Fitting a nanobody to a bacterial MaoC-like acyl dehydratase

A tryptophan sits where a helix gives way to a loop on the surface of this target, a bacterial MaoC-like acyl dehydratase. The site around it takes in a nearby strand and several hydrophobic side chains. Nothing here has been tested at the bench, and all structures and effects on binding are computed predictions.

The target sequence is: MEIGEVLPEFTCPPVTRTQLALFAGASGDHNPIHVDEDAAKASGLPGAIIHGMLSMAVLGQLVTGWVPQKNLRSFATRFAAMNYPGDAIICRGKVVGKCQEGGENLVDLELEAWNSRGEKTLAGSARVMLS

The starting nanobody is: EVQLQASGGGFVQPGGSLRLSCAASGATSSNYYMGWFRQAPGKEREFVSAISSGFLGLHYYADSVKGRFTISRDNSKNTVYLQMNSLRAEDTATYYCAWTRYMYGYDSFEYWGQGTQVTVSS

Predicted structure:
């Protein structure tokens, strides 16, 4: 891998309300702002939003689809904007650094997620062992 | 071992549409990718599109086909489809279905099907 090389970009299709409900059950995050339009609007949001952890899991698949999970040494994200039901999530990644530590070849990745309205929703980073 | 059966190729005029399908059989993991590659005479095989298994069904597209091709999966079958719209002469190629556990680069797919010919000509 060379600095500047990109990972396979993907699009997650619009997350359905059914997928949100299943994720709420599996994750234990039952906050109504994720599943109930009226509750979200009562909380001052323009509508229901998807879980932050679901968005992070989607972005993380740039890496876990690329290499075995045991090769992932760190993964961090910062939330920047919201995803709503009906939005697609577009994920991109690129190599921004290389180093060698303890006989392991490591790469540093810059990751980002975008909603279908053109807003960046996550900014992320990861460190991955390639050998 | 994964076996792949591709179908749906054919002869079509520019602007037309075709739908390819690929059925997978054999031992499978719960996490994998299926996709399509193509190779025109005298050119290198190139990635077209892929879709992930599992809950969300992540879609991958080469820049040259975005907006014209749509990949999809039948959740009840190990079958993927490539809907090819607005076909152009440069889409003429042999199309190959492929399967992999990891997408370590587009050319890392582990199992390959027989090609199906797509010809776009007036």
């Amino acid at each position: 891998m060379e600095i500047g090389e990109v990972l396979p970009e993907f699009t997650c299709p619009p997350v359905t309300r059914t997928q949100l409900a299943l994720f709420a059950g599996a994750s234990g995050d039952h906050n109504p702002i994720h599943v109930d339009e009226d509750a979200a609007k009562a909380s001052g949001l323009p509508g229901a939003i998807i879980h932050g952890m679901l968005s992070m899991a989607v972005l993380g698949q740039l890496v876990t689809g690329w290499v075995p999970q045991k090769n992932l040494r760190s993964f961090a994200t910062r939330f920047a904007a919201m995803n709503y039901p009906g939005d697609a999530i577009i994920c991109r990644g690129k190599v921004v650094g290389k180093c060698q530590e303890g006989g392991e070849n490591l790469v540093d990745l810059e990751l980002e997620a975008w909603n279908s309205r053109g807003e960046k929703t996550l900014a992320g980073s990861a460190r991955v062992m390639l050998s | 071992e994964v076996q792949l059966q591709a179908s749906g190729g054919g002869f079509v005029q520019p602007g037309g549409s075709l739908r390819l399908s690929c059925a997978a059989s054999g031992a499978t993991s719960s996490n994998y990718y299926m996709g399509w590659f193509r190779q025109a005479p005298g050119k290198e095989r190139e990635f077209v599109s892929a879709i992930s298994s599992g809950f969300l069904g992540l879609h991958y597209y080469a820049d040259s086909v975005k907006g014209r091709f749509t990949i999809s999966r039948d959740n009840s079958k190990n079958t993927v489809y490539l809907q090819m719209n607005s076909l152009r002469a440069e889409d003429t190629a042999t199309y190959y279905c492929a399967w992999t556990r990891y997408m370590y680069g587009y050319d890392s797919f582990e199992y390959w099907g027989q090609g199906t010919q797509v010809t776009v000509s007036s």

Residues are numbered sequentially along each chain, without an antibody numbering scheme. The binder's CDR2 loop lies against target residues F10 to P13 and reaches Q19, while its CDR3 loop covers P8 and G65 to P68. In the binder's framework, Y60 rests on target P8, E9 and F10, and K66 forms a salt bridge with target E9. Every change below is made in the binder, on the best design so far.

The first mutant is T100V+Y106L, in CDR3. T100 has no steady contact with the target, and Y106 rests on target P8. The predicted effect is negative, and the mutant cannot be placed on the target with confidence. Aromatic rings stack well against proline, so losing the tyrosine may matter, but the two changes cannot be separated.

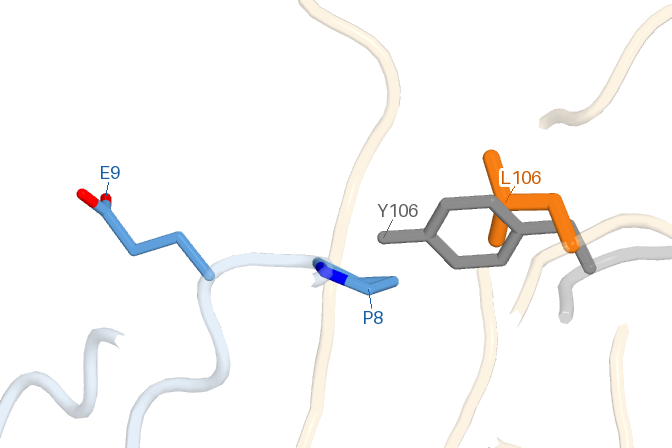
Y106L beside target P8 and E9, with the old side chain in gray, the new one in orange and target residues in blue. In every panel, a dashed line is a polar contact in that particular model; the discussion ignores those that don't recur across predictions.

G105R+Y106P replaces a glycine that has no lasting target contact, along with the same tyrosine on target P8. This mutant comes out behind in the prediction, with no reliable binding position. Proline removes the aromatic ring and restricts the backbone just as the flexible glycine is lost, and either change could unsettle the loop.

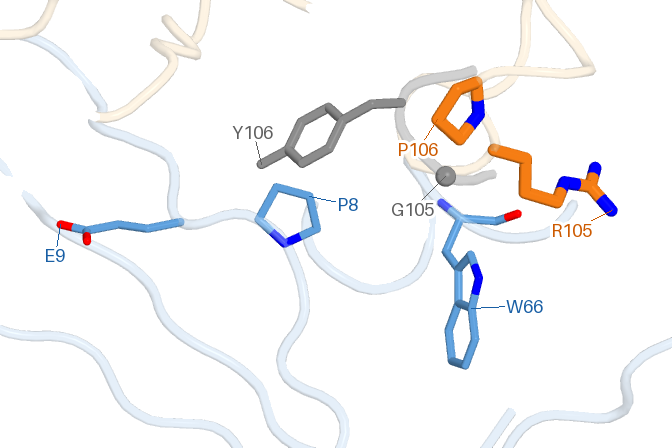
G105R+Y106P with target P8, E9 and W66.

Y102R+G105R pairs the same glycine change with replacement of Y102, which lies against target W66, V67 and P68. The mutant outperforms the starting design in silico. R102 keeps only the contact with P68, while R105 forms a salt bridge with target E5. That charge pair plausibly outweighs the lost packing, although neither change is tested alone. Both are carried forward.

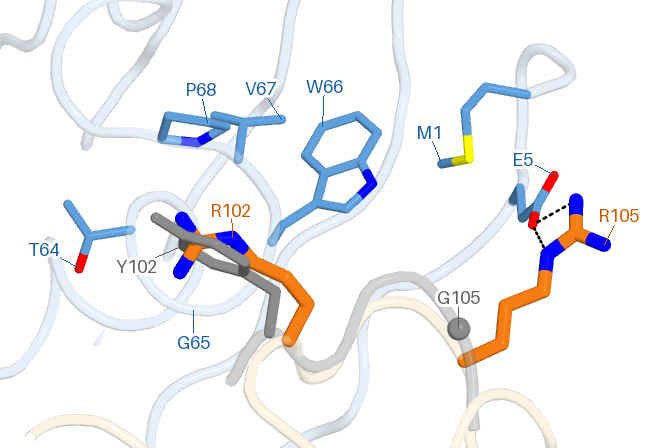
Y102R+G105R with target E5 and the stretch from T64 to P68.

Y33L+H59N alters CDR1 and CDR2. Y33 covers target G65, while H59 touches target P13 and makes a backbone-to-backbone hydrogen bond with target T11. The pair is predicted to be very harmful, and the model finds no convincing complex. Asparagine could in principle keep the backbone bond, so the loss of one or both rings is a likelier cause.

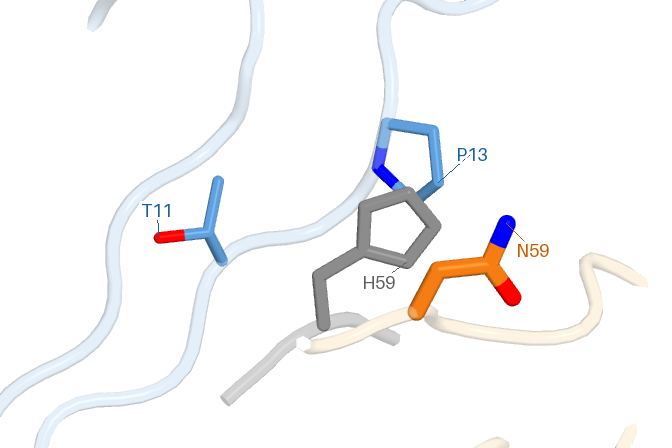
H59N next to target T11 and P13.

Y104R changes a CDR3 tyrosine that now leans only on target W66. Here the predicted effect is positive. The arginine still packs against W66 and adds a hydrogen bond to its backbone. Its long side chain can lie along a ring while offering donors to a carbonyl oxygen, which probably explains the gain. R104 joins R102 and R105 in the best design so far.

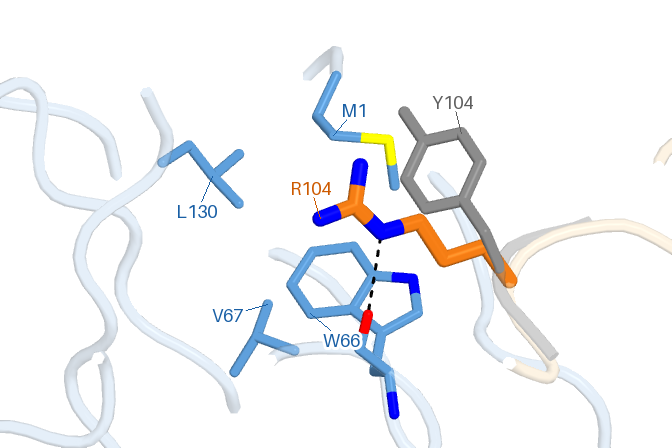
Y104R among target M1, W66, V67 and L130.

F55K+R104T replaces that arginine on target W66 together with F55, a CDR2 residue that packs against target Q19 and hydrogen bonds to it through its own backbone. The mutant falls far behind in the prediction. K55 only grazes target Q19 and L22, and T104 touches W66 without the hydrogen bond. Both ends of the interface appear to loosen, so neither change can take the blame alone.

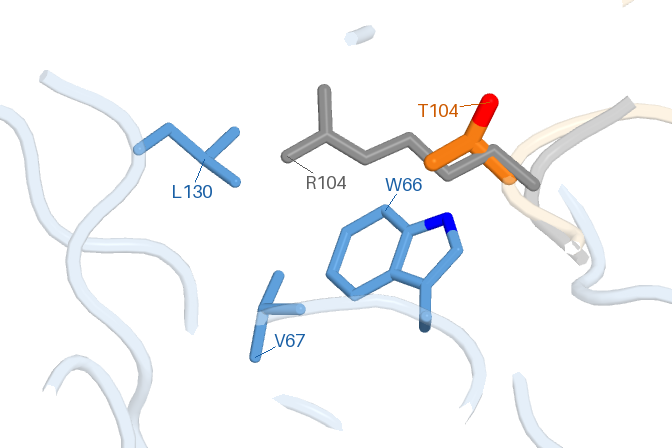
R104T with target W66, V67 and L130.

In F55L+L56Y, the phenylalanine on target Q19 changes along with its neighbor L56, which touches target C12. The combination is predicted to be harmless, though no improvement. L55 preserves both the packing and the backbone bond at Q19, and Y56 reaches target C12, Q19, L54 and V58. A gain at one position might offset a loss at the other, but the contacts do not show this. Neither change is kept.

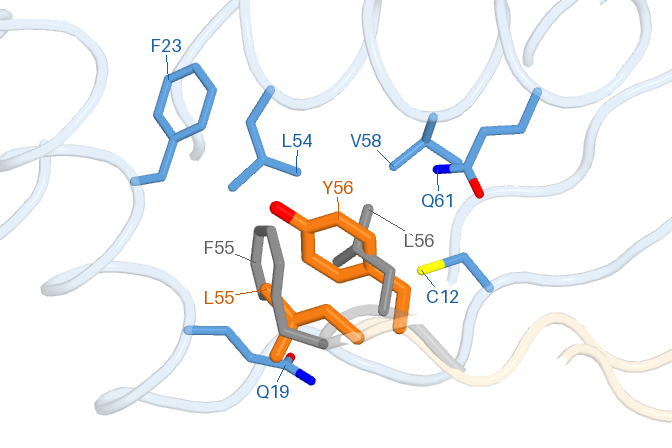
F55L+L56Y with target C12, Q19, F23, L54, V58 and Q61.

L58R changes the CDR2 leucine that sits against target F10, C12 and Q61. It underperforms in silico. The arginine keeps F10 and Q61 and hydrogen bonds to the latter, and binder L56 picks up target Q19, but position 58 loses C12. A new hydrogen bond seems to be poor compensation for putting a charge on a largely nonpolar patch.

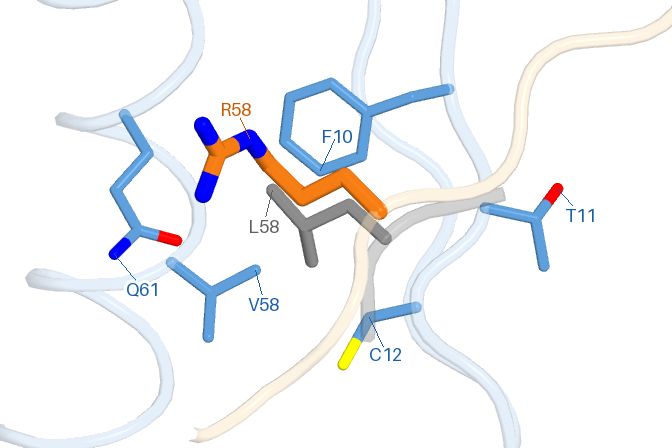
L58R with target F10, T11, C12, V58 and Q61.

L58Q places a neutral polar side chain at the same spot on target F10, C12 and Q61. The predicted effect is negative. Glutamine repeats the arginine's pattern, bonding to Q61 and leaving C12 while binder L56 gains Q19. Charge alone is therefore unlikely to be the problem, and the shared loss points to nonpolar contact with C12.

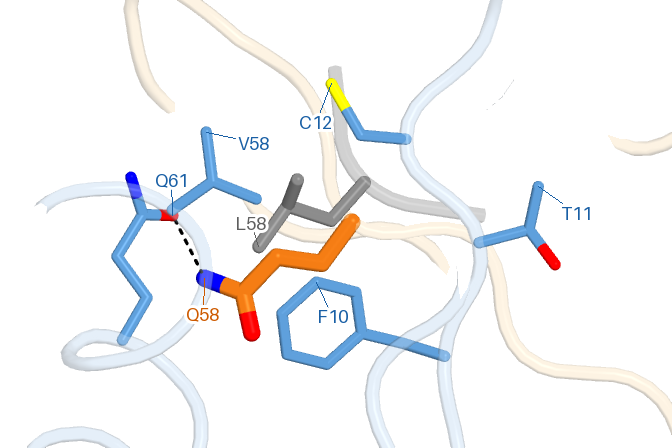
L58Q with target F10, T11, C12, V58 and Q61.

Y33R+F55Y replaces the ring on target G65 and adds a hydroxyl to the ring on target Q19. The mutant comes out far behind in the prediction, without a dependable placement. F55Y is chemically the milder change, which casts suspicion on Y33R, but the pair does not settle the matter.

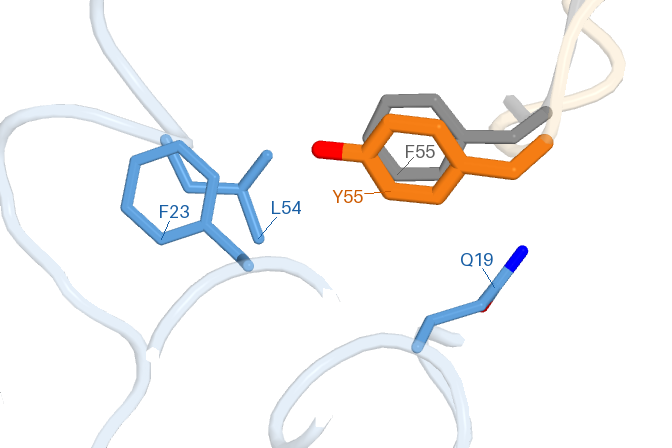
F55Y near target Q19, F23 and L54.

R104L substitutes leucine for the arginine that packs on target W66 and bonds to its backbone. The change is predicted to be harmful. Leucine only brushes target P8 and W66, and its side chain cannot hydrogen bond. Together with the earlier tyrosine, this suggests that hydrophobicity is not enough here, and that reach and a well-placed donor both count.

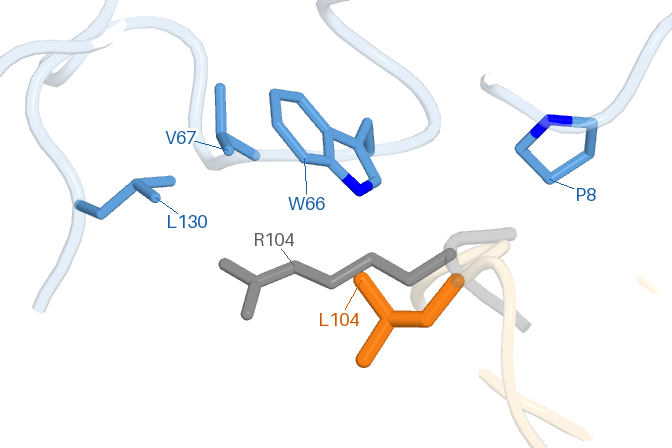
R104L among target P8, W66, V67 and L130.

M103Y alters a CDR3 methionine that touches target P8 and makes a backbone-to-backbone hydrogen bond with target G65. The predicted effect is strongly negative. Tyrosine retains both interactions, so the contacts do not explain the result. A rigid ring may fit less comfortably than a flexible methionine, but this is conjecture.

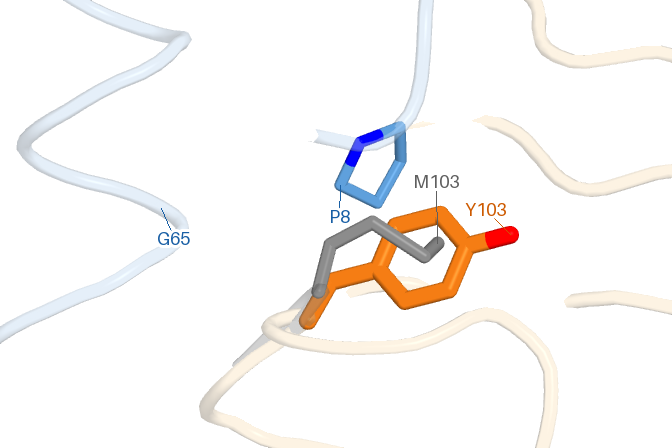
M103Y with target P8 and G65.

Y33W enlarges the ring that covers target G65. The mutant underperforms badly in silico and has no trustworthy position on the target. Because this change stands alone, it shows that the prediction is sensitive to position 33. Glycine lets a ring come close to the helix backbone, and tyrosine may fit that spot in a way that tryptophan cannot. The same need for a close fit could apply to leucine and arginine in the earlier pairs.

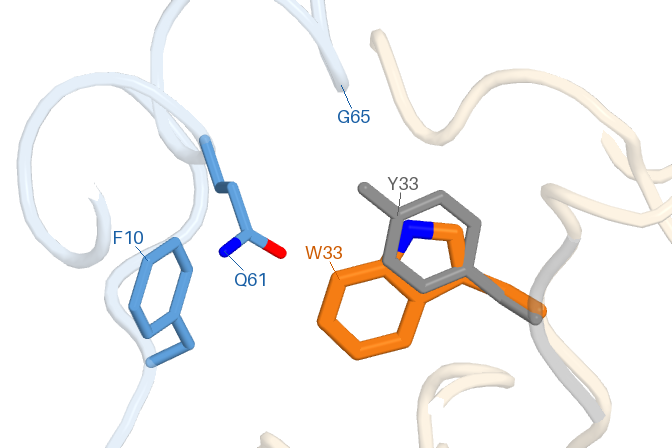
Y33W with target F10, Q61 and G65.

L56E+R104I changes the leucine on target C12 and the arginine bonded to target W66. Together they are predicted to be very harmful, and the arrangement of the complex becomes uncertain. Glutamate brings a charge toward a nonpolar surface, while isoleucine gives up the side-chain hydrogen bond. Either or both could be responsible.

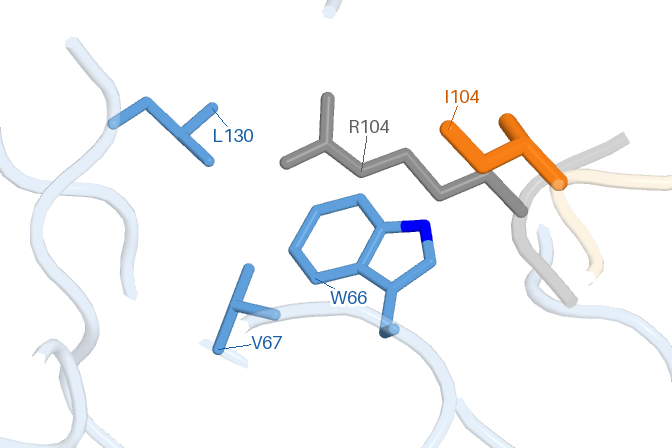
R104I, laid onto the earlier design's pose, with target W66, V67 and L130.

L56W+R102Y enlarges the leucine on target C12 and restores tyrosine at position 102, where arginine by now only skims target G65 and W66. This mutant comes out ahead in the prediction. W56 spreads across target C12, V15, Q19, L54, V58 and Q61, and Y102 packs against G65, V67 and P68. Binder Y106 also gains a hydrogen bond to the backbone of target E9. Fuller packing in both loops is the likely reason, though the credit cannot be divided, especially as the broader contacts of Y56 brought no net gain in its own pairing. Both changes are carried forward.

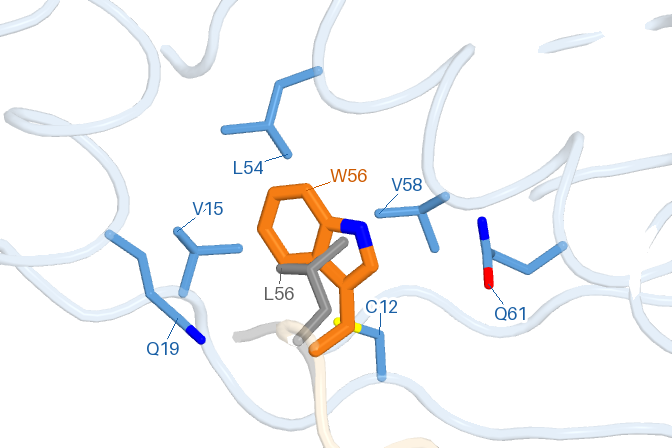
L56W with target C12, V15, Q19, L54, V58 and Q61.

L58V shortens the leucine that lies on target F10, C12 and Q61. The predicted effect is neutral. Valine lets go of Q61 but keeps F10 and C12, while binder W56 gains target F23 and binder H59 packs on target T11. Unlike arginine and glutamine, valine preserves the nonpolar contact with C12, which supports the idea that it matters more than the one with Q61. The leucine stays.

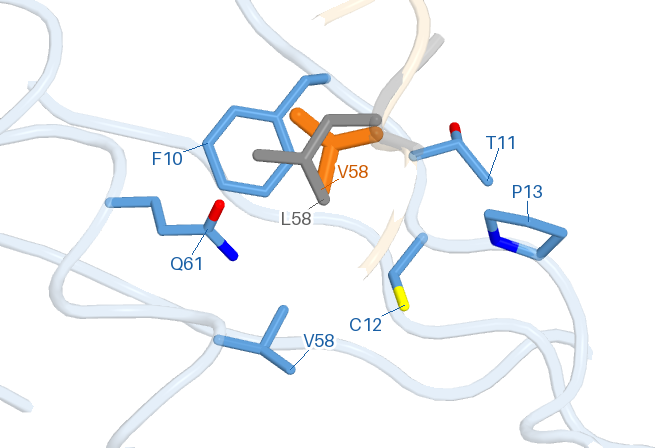
L58V with target F10, T11, C12, P13, V58 and Q61.

The best design overall is the one produced by L56W+R102Y. Since position 102 has returned to tyrosine, it differs from the start by L56W+Y104R+G105R. It comes out far ahead of the starting nanobody in the prediction, and its interface is modelled with confidence.

Its sequence is: EVQLQASGGGFVQPGGSLRLSCAASGATSSNYYMGWFRQAPGKEREFVSAISSGFWGLHYYADSVKGRFTISRDNSKNTVYLQMNSLRAEDTATYYCAWTRYMRRYDSFEYWGQGTQVTVSS

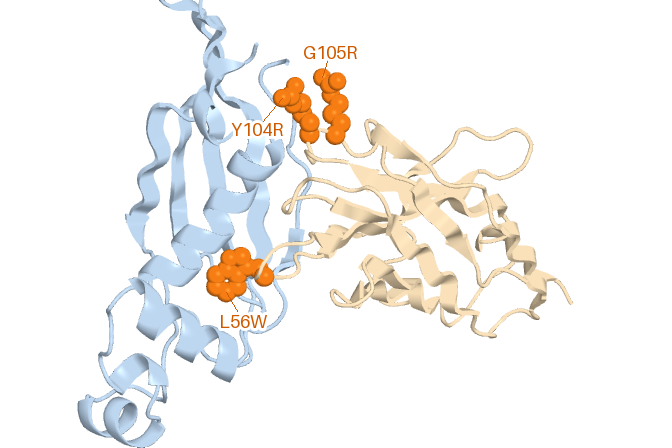
The whole final complex, with the target in pale blue, the binder in pale orange and the side chains that differ from the start as orange spheres.

The predictions favor a binder with a hydrophobic CDR2. Position 58 is best served by leucine or valine on target F10 and C12. Position 56 has room for tryptophan between target C12, V15, L54 and V58, and position 55 holds target Q19 with phenylalanine or, in one pairing, leucine. In CDR3, the predictions favor arginine at 104 to pack on target W66 and bond to its backbone. With support only from paired changes, they also favor arginine at 105 opposite target E5 and tyrosine at 102 over target V67 and P68. Binder Y33 on G65, M103 on P8 and G65, H59 on T11 and P13, and Y106 on P8 are best left in place, as are the untested framework residues Y60 and K66.

The clearest things to avoid, by these predictions, are polar side chains at binder position 58, larger aromatic replacements at 33 and 103, and leucine at 104. Charged residues at 55 and 56 are also suspect, although each appears only alongside another change.